# Nanobody substitutions against a nuclear transport factor 2 family protein

The target was a nuclear transport factor 2 family protein from an unclassified Bradyrhizobium.

Target sequence: MTVMTMPATAIPNYQDVARRYADASNAHDVGAIMAMHSDDTNYHLHGEVEIHRGRKAVTDKFTTQLKQVPDIHFALKSLHGGSDHFVFEAVITYTRNGEKSRFDGIDLITIRDGLVVSKNSYMVKAE

Starting nanobody, numbered sequentially: QVQLVESGGGLVQPGGSLRLSCAASGFTIKYAYMYWVRQAPGKGPEWLSHMYGYDGDTKYTDSVKGRFTISRDNAKNTLYLQMNSLKPDDTAVYYCVALIMNGKRKFYWGQGTQVTVSS

Computed backbone of the complex, before any changes:
């Protein structure tokens, strides 16, 4: 039984994953964010060249981002998805050098067994 | 080493109550999905309830909704199941189960505690 298949209802659905991910992100709790990622996870902020692969690299990237813009906030606009992915659309705000910035953003997130395997983030400045 | 140790099972009359505990060690339940699963003789495992340790969000299967309450104490690293209005059909071995991330993702099972509801 220890390696037996769990019932389908035991696996978090994409709505649960998305809500919990947004909450952890807005709490700036890297531990909680990474607890939702698989070991083979990757993260790419499009506009930057580097794809961060594996838990350590993704953890380091999120930690750096949250230190650089410590008031960053993600306000959900829409959520769409299925059994293996979701698209999280948000208004993103933060302050840099005393100036508040606003972006429209999309995260395309691939999930497997309720864990984030891949996160592709796209942002465009709104103002 | 991950360990899950259930306690609080026993013999109870129909309509009675029991409170199960699951002491966790080797990980923090705050970042885990925690489950109660039971297995009656001759049947497959039945998922009853789960909780996400970070925010305390809970879900229940229909057969126990309103009768069973999952809860946790993150400071004690312990999961609970309060079982009220027990019926003979609730007789089973009750397991605490964790889905843990950080390294190897897999379900970890406790050894179980017997609950018997009988006159």
């Amino acid at each position: 039984m220890t390696v037996m298949t769990m019932p389908a209802t035991a696996i978090p659905n994409y709505q649960d994953v998305a809500r919990r991910y947004a909450d952890a992100s807005n709490a700036h709790d890297v531990g909680a964010i990474m607890a939702m990622h698989s070991d083979d996870t990757n993260y790419h902020l499009h506009g930057e060249v580097e794809i961060h692969r594996g838990r350590k690299a993704v953890t380091d990237k999120f930690t750096t981002q949250l230190k650089q813009v410590p008031d960053i906030h993600f306000a959900l606009k829409s959520l769409h998805g299925g059994s293996d992915h979701f698209v999280f659309e948000a208004v993103i705000t933060y302050t840099r050098n005393g100036e508040k910035s606003r972006f429209d953003g999309i995260d395309l997130i691939t999930i497997r067994d309720g864990l984030v395997v891949s996160k592709n983030s796209y942002m465009v400045k709104a103002e | 080493q991950v360990q899950l140790v259930e306690s609080g099972g026993g013999l109870v009359q129909p309509g009675g109550s029991l409170r199960l505990s699951c002491a966790a060690s080797g990980f923090t339940i705050k970042y885990a999905y925690m489950y109660w699963v039971r297995q009656a003789p001759g049947k497959g495992p039945e998922w009853l309830s789960h909780m996400y340790g970070y925010d305390g969000d809970t879900k229940y299967t229909d057969s126990v909704k309103g009768r069973f309450t999952i809860s946790r104490d993150n400071a004690k690293n312990t999961l609970y199941l309060q079982m009220n209005s027990l019926k003979p059909d609730d007789t089973a071995v009750y397991y605490c189960v964790a889905l843990i991330m950080n390294g190897k993702r897999k379900f970890y099972w406790g050894q179980g505690t017997q609950v018997t509801v009988s006159s």

All structures and changes in binding were computed, and none was checked by measurement.

## Design 1

The starting nanobody, the first reference, received Y to P at position 31, Y to E at 35 and D to M at 57. On the target, Y31 had touched G31, A32 and A35, Y35 had contacted M6 and hydrogen-bonded to the A10 backbone, and D57 had formed salt bridges with R19 and R20.

The design ranked far worse and could not be placed reliably. Losing two aromatic surfaces and a complementary charge probably cost too much.

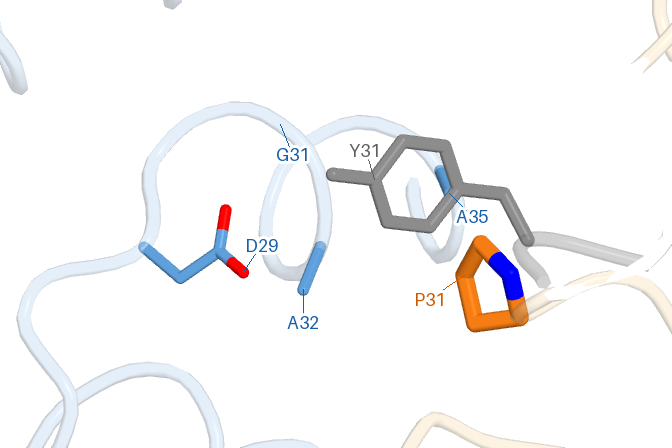
Y to P at 31 overlaid on the reference pose, with the old side chain gray, the new one orange and target D29, G31, A32 and A35 blue. Throughout, dashed lines are the polar contacts of just the one model drawn; the text follows the consensus of the predictions, so the two can differ.

## Design 2

CDR3 received G to Q at position 103 and R to F at 105. G103 had grazed target D39 and R55, while R105 had rested against target D113.

The predicted effect was strongly negative, with no dependable pose. The loop may have needed glycine's flexibility, or a positive charge near the aspartate.

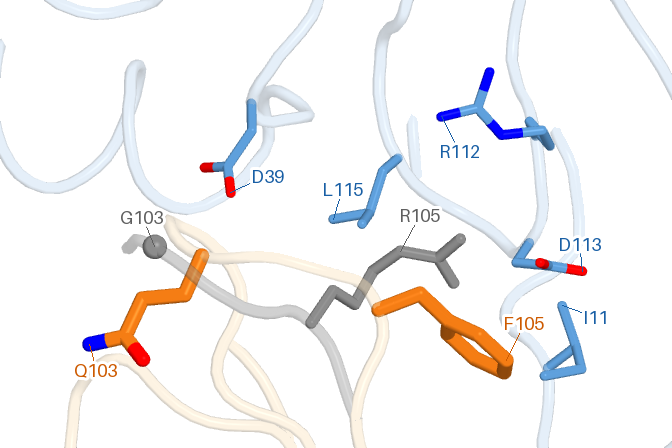
G to Q at 103 and R to F at 105 overlaid near target D39, D113 and L115.

## Design 3

N to R at position 102 replaced a hydrogen-bond partner of target R55, and R to L at 105 replaced the neighbor of target D113.

The modelled interface deteriorated sharply, leaving the binder's placement uncertain. An arginine facing R55 could have been repelled, and leucine offered D113 no polar partner.

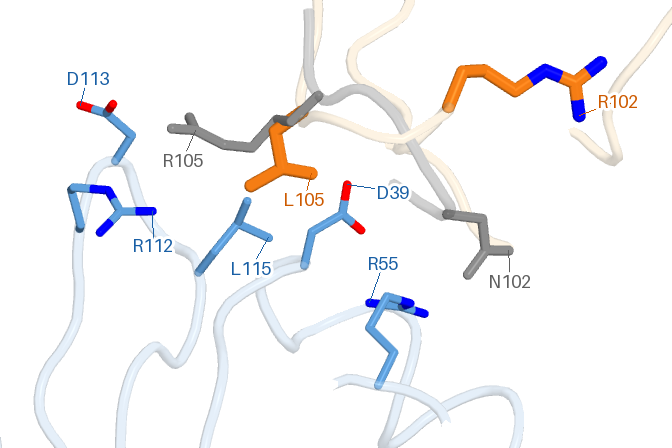
N to R at 102 and R to L at 105 overlaid near target R55 and D113.

## Design 4

The substitutions were N to D at position 102, which had bonded to target R55, and K to Y at 104, which had brushed target D39.

This design ranked worse and lacked a trustworthy pose. Aspartate might have suited R55, but the pair made the loop more negative near D39, a possible penalty.

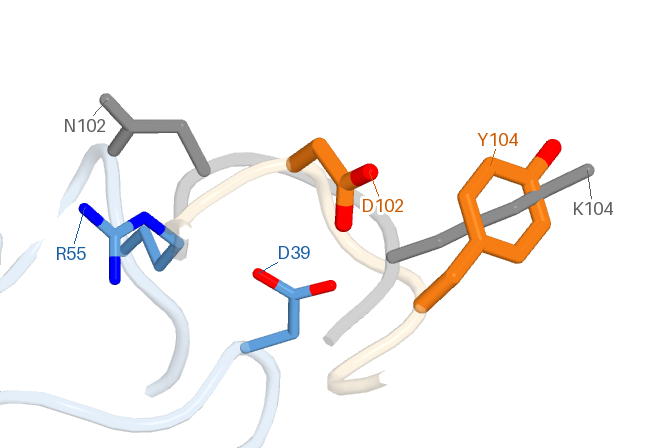
N to D at 102 and K to Y at 104 overlaid near target D39 and R55.

## Design 5

Y to G at position 33 in CDR1 accompanied D to F at 55 in CDR2. Y33 had lain against target P12 and R20, hydrogen-bonding to the latter. D55 had paired with target R19, close to the like-charged D23.

The pair was computed to be highly unfavorable, and no pose was reliable. Glycine presumably left a gap, while phenylalanine suited the charged helix poorly.

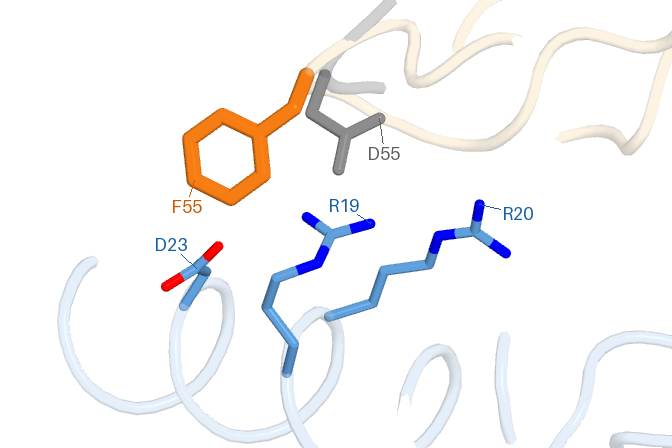
D to F at 55 overlaid near target R19, R20 and D23.

## Design 6

This design carried I to F at position 29, which had no stable target contact, and K to R at 104, which had skimmed target D39.

It ranked better and became the reference. F29 stayed off the target, while R104 formed a salt bridge with D39. Arginine's broad charged group plausibly reached the carboxylate more easily, though an indirect contribution from F29 remained possible.

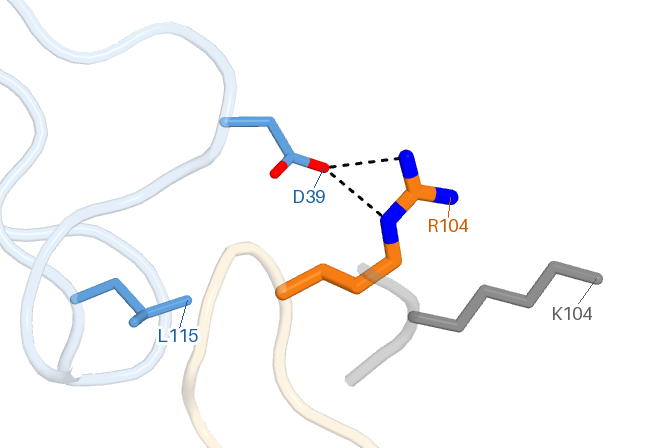
K to R at 104 near target D39 and L115, with the old binder overlaid on the new pose.

## Design 7

A to E at position 32 altered a CDR1 residue without lasting target contact. F to R at 107 altered a CDR3 residue lying against target M6.

The modelled interface improved, and both substitutions were carried forward. R107 still touched M6, E32 made no stable contact, and binder Y31 gained a hydrogen bond to target D29. The contacts did not reveal which substitution helped.

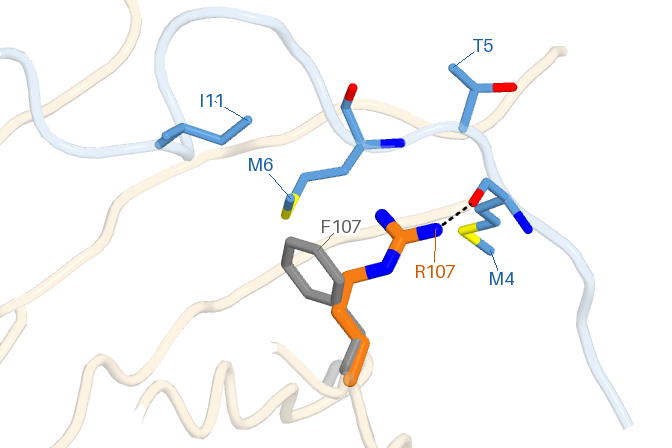
F to R at 107 beside target M4, T5, M6 and I11.

## Design 8

Two reversions, F to I at position 29 and R to F at 107, joined N to G at 102. F29 had been off the target, R107 had touched target M6, and N102 had contacted target A35 and hydrogen-bonded to R55.

The predicted effect was heavily negative, and the pose was unresolved. Removing the N102 side chain may have loosened CDR3, but the reversions could also have mattered.

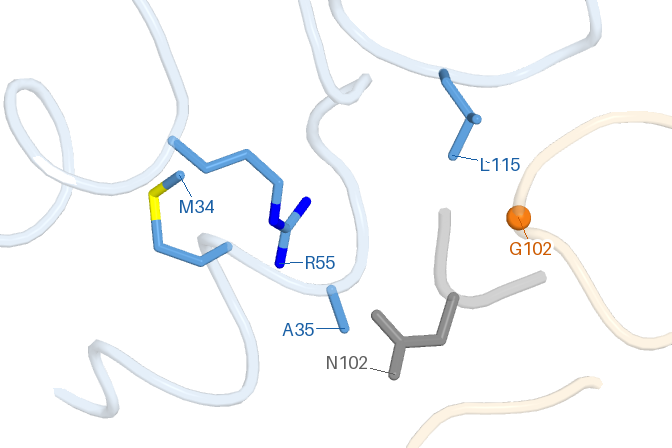
N to G at 102 near target M34, A35, R55 and L115.

## Design 9

Y to F at position 31 removed the hydroxyl from a residue that had bonded to target D29 and touched G31, A32 and A35. D to N at 55 neutralized the partner of target R19.

The design ranked far worse, without a credible pose. Both substitutions preserved shape but gave up polar interactions that may have steadied this reference.

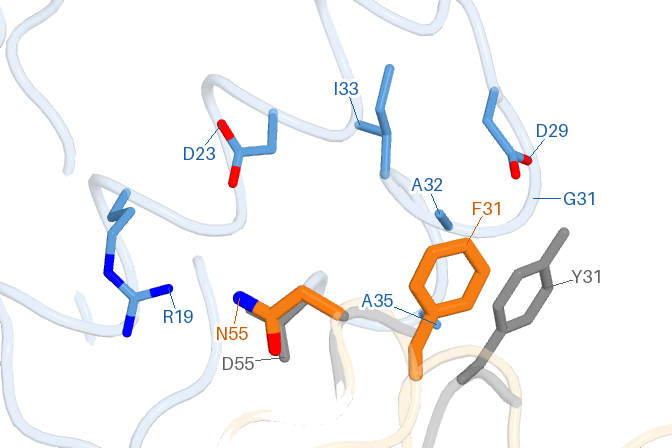
Y to F at 31 and D to N at 55 overlaid near target R19, D23, D29 and A32.

## Design 10

Y to F at position 31 and D to N at 55 were repeated, now with R to F at 107. The old residues' partners had included target D29, R19 and M6, respectively.

The combination was computed to be favorable and became the reference. The pose shifted: F31 met target D23, A24 and A32, N55 only grazed R19, and F107 covered M6 and I11. Binder K30 gained a salt bridge to target D29, while hydrogen bonds from Y33 to target R20 and Y54 to target D29 disappeared.

Only position 107 differed from design 9, so phenylalanine made the difference in this background, probably by fitting the hydrophobic patch. Design 7 had improved with arginine there, so the preference appeared to depend on context.

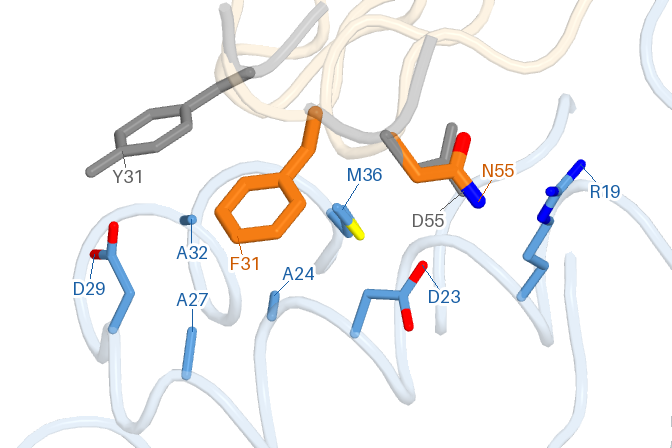
Y to F at 31 and D to N at 55 near target R19, D23, A24 and A32, with the old binder overlaid on the new pose.

## Design 11

R to Y at position 104 and R to F at 105 made two CDR3 residues aromatic. R104 had by now only brushed target L115, and R105 had leaned on target D113.

The modelled interface deteriorated greatly, with no well-defined placement. Losing two positive charges near an acidic loop was a plausible cause.

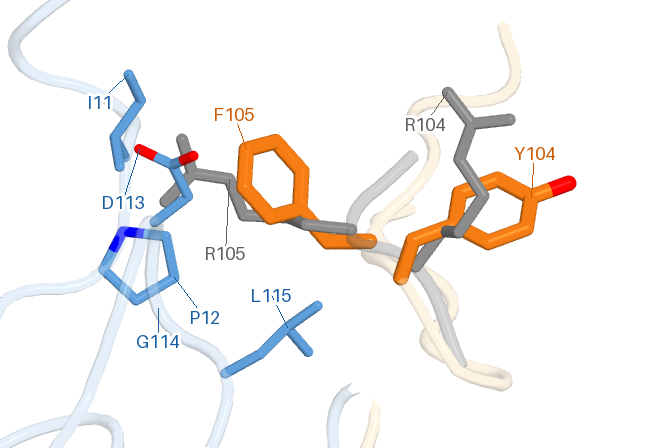
R to Y at 104 and R to F at 105 near target D113, G114 and L115.

## Design 12

Y to L at position 33 came with G to S at 103. Y33 had touched target D16 and R20, hydrogen-bonding to D16, and G103 had made a backbone-to-backbone hydrogen bond with target A35.

The design ranked far worse and its pose was uncertain. Leucine could not supply the side-chain hydrogen bond, and serine may have disturbed the close backbone approach.

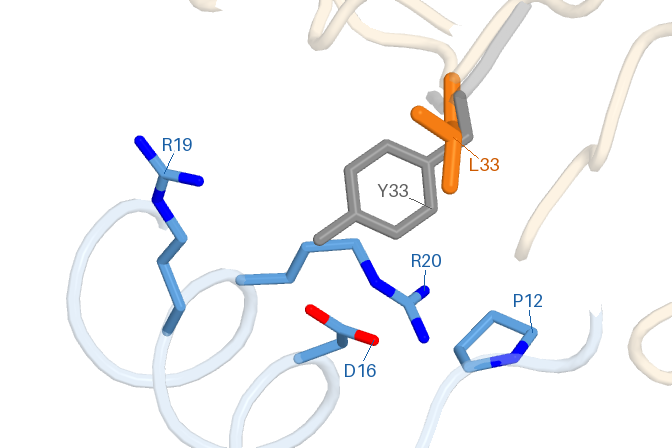
Y to L at 33 overlaid near target P12, D16, R19 and R20.

## Design 13

CDR3 received M to F at position 101, R to K at 104 and R to A at 105. M101 had rested on target L115, R104 had grazed it, and R105 had touched target D113.

The set was computed to be very unfavorable. F101 moved to target R20, A35 and M36, K104 skimmed A35 and L115, and A105 met G114. The new contacts apparently did not compensate for leaving L115 and D113 less covered.

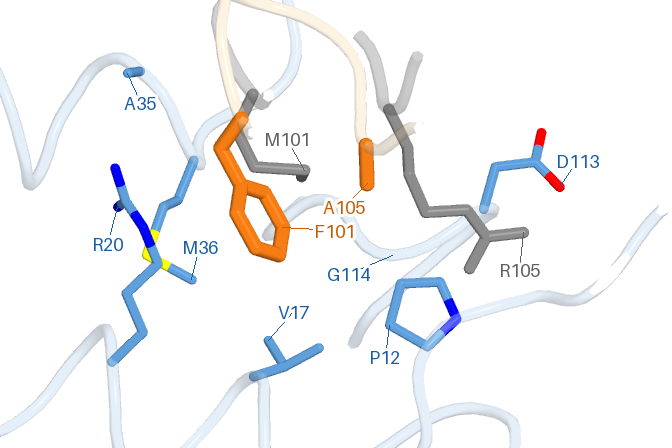
M to F at 101 and R to A at 105 near target R20, A35, M36, D113 and G114.

## Design 14

The substitutions were Y to D at position 52, D to T at 57 and V to G at 97. Y52 had spanned target R19, R20 and D23, hydrogen-bonding to D23. D57 had paired with target R19, and V97 had touched target M6.

The predicted effect was strongly negative. D52 formed a salt bridge with R20, but T57 touched R19 without one, G97 lost M6, and binder F31 left target D23 and A24. One new charge pair probably could not repay the losses.

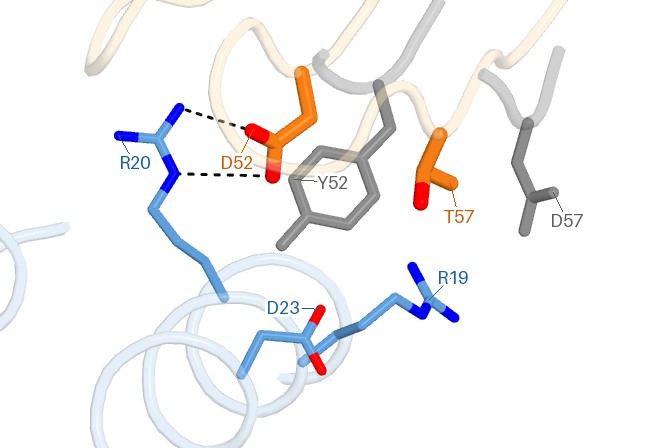
Y to D at 52 and D to T at 57 beside target R19, R20 and D23.

## Design 15

This design combined F to Y at position 31, Y to F at 33 and N to R at 102. On the target, F31 had touched D23, A24 and A32, Y33 had bonded to D16, and N102 had grazed A35.

It ranked far worse. Y31 regained its hydrogen bond to target D29, F33 touched P12 and R20 without bonding to D16, and R102 brushed A35 and R55. Binder Y52 and D57 also lost packing against target R19, suggesting a poorer fit along that helix.

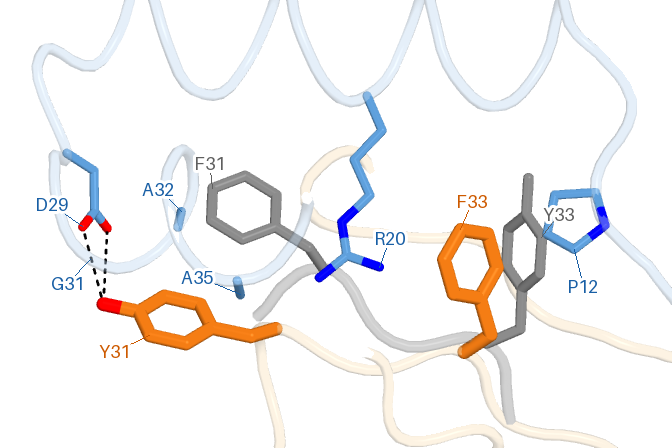
F to Y at 31 and Y to F at 33 near target P12, R20, D29 and A32, with the old binder overlaid on the new pose.

## Design 16

Y to I at position 35 accompanied N to V at 55. Y35 had touched target M6 and A10 and bonded to the A10 backbone, whereas N55 had scarcely reached target R19.

The modelled interface deteriorated severely, and no dependable pose emerged. Losing Y35's reach and hydroxyl seemed the likelier cause, although it was not tested alone.

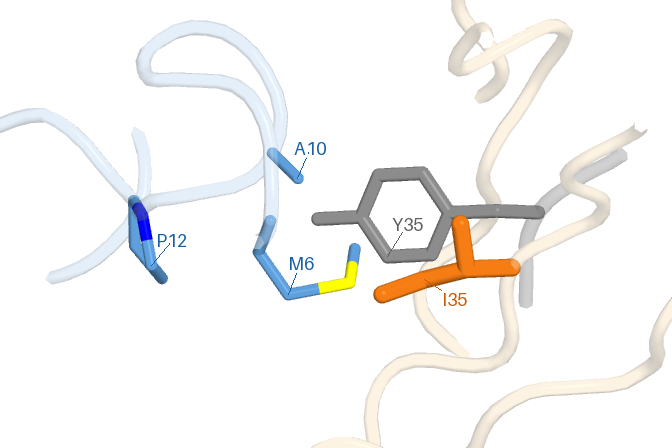
Y to I at 35 beside target M6, A10 and P12.

## Design 17

The binder received Y to F at position 33, Y to D at 52 and R to Y at 105. Y33 and Y52 had hydrogen-bonded to target D16 and D23, respectively, and R105 had touched target D113.

These substitutions were computed to be highly unfavorable. F33 touched target P12, D16 and R20, D52 paired with R20, and Y105 met I11 and D113. Both tyrosine hydrogen bonds vanished, as did binder K30's salt bridge to target D29, which probably outweighed the gains.

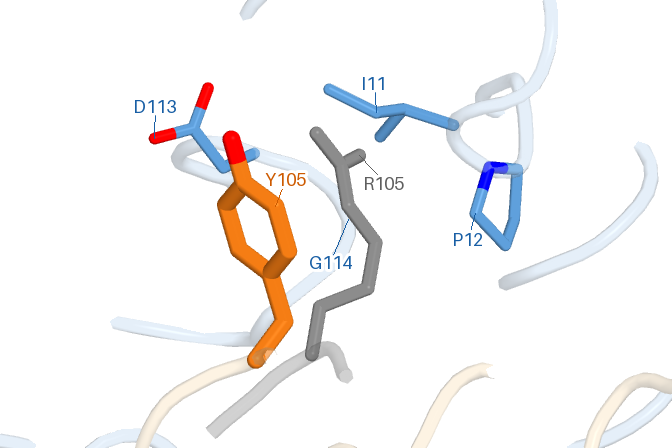
R to Y at 105 beside target I11, P12, D113 and G114.

## Design 18

Y to D at position 54 and D to Y at 57 exchanged two CDR2 side chains. Y54 had rested on target D23, and D57 had formed a salt bridge with target R19.

The design ranked far worse. D54 made no stable contact, perhaps repelled by D23, while Y57 touched target D16 and R19 and hydrogen-bonded to D16. New salt bridges formed elsewhere, but binder K30 lost target D29 and F31 lost target D23 and A24, possibly a greater cost.

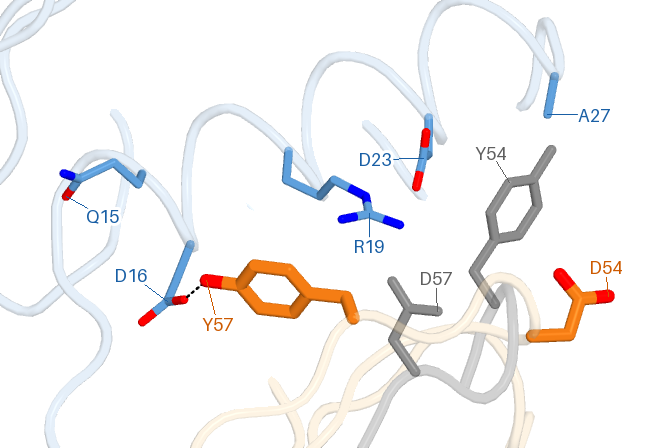
Y to D at 54 and D to Y at 57 near target D16, R19 and D23.

## What the predictions favored

Design 10 was the best overall, ranking far better than the start with a confidently modelled interface. It retained I to F at 29, Y to F at 31, A to E at 32, D to N at 55 and K to R at 104.

Final sequence: QVQLVESGGGLVQPGGSLRLSCAASGFTFKFEYMYWVRQAPGKGPEWLSHMYGYNGDTKYTDSVKGRFTISRDNAKNTLYLQMNSLKPDDTAVYYCVALIMNGRRKFYWGQGTQVTVSS

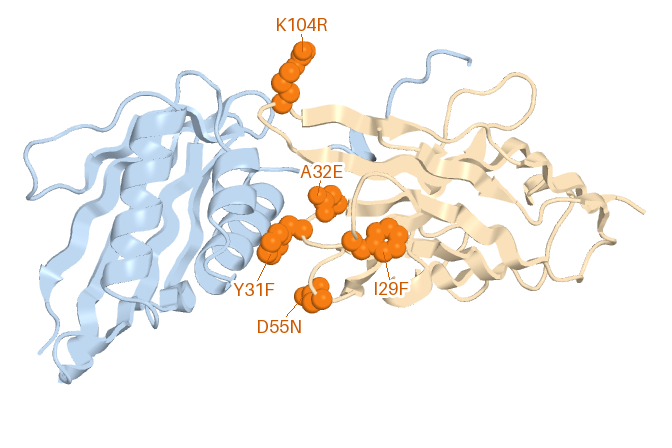
The final complex, with the target pale blue, the binder pale orange and side chains that differ from the start as orange spheres.

Along the target helix from D16 to A24, the predictions favored aromatic and polar binder residues: F31 for packing, hydrogen-bonding tyrosines at 33 and 52, Y54 against target D23, and acidic D57 opposite target R19. Nearby, binder K30 complemented target D29.

The target's N-terminal stretch, from M4 to P12, suited hydrophobic side chains, including binder V97, L99, F107 and framework W109, with Y35 also bonding to its backbone. In CDR3, the predictions favored M101 against target L115, glycine at 103 against the target A35 backbone, and R105 beside target D113.

Every design that replaced binder Y33, Y35, Y52, D57, N102, G103 or R105 ranked worse, although these substitutions always came with others. The predictions argued against trading tyrosine contacts for a single salt bridge, stripping positive charge from the CDR3 tip, or judging positions 31, 55 and 107 independently.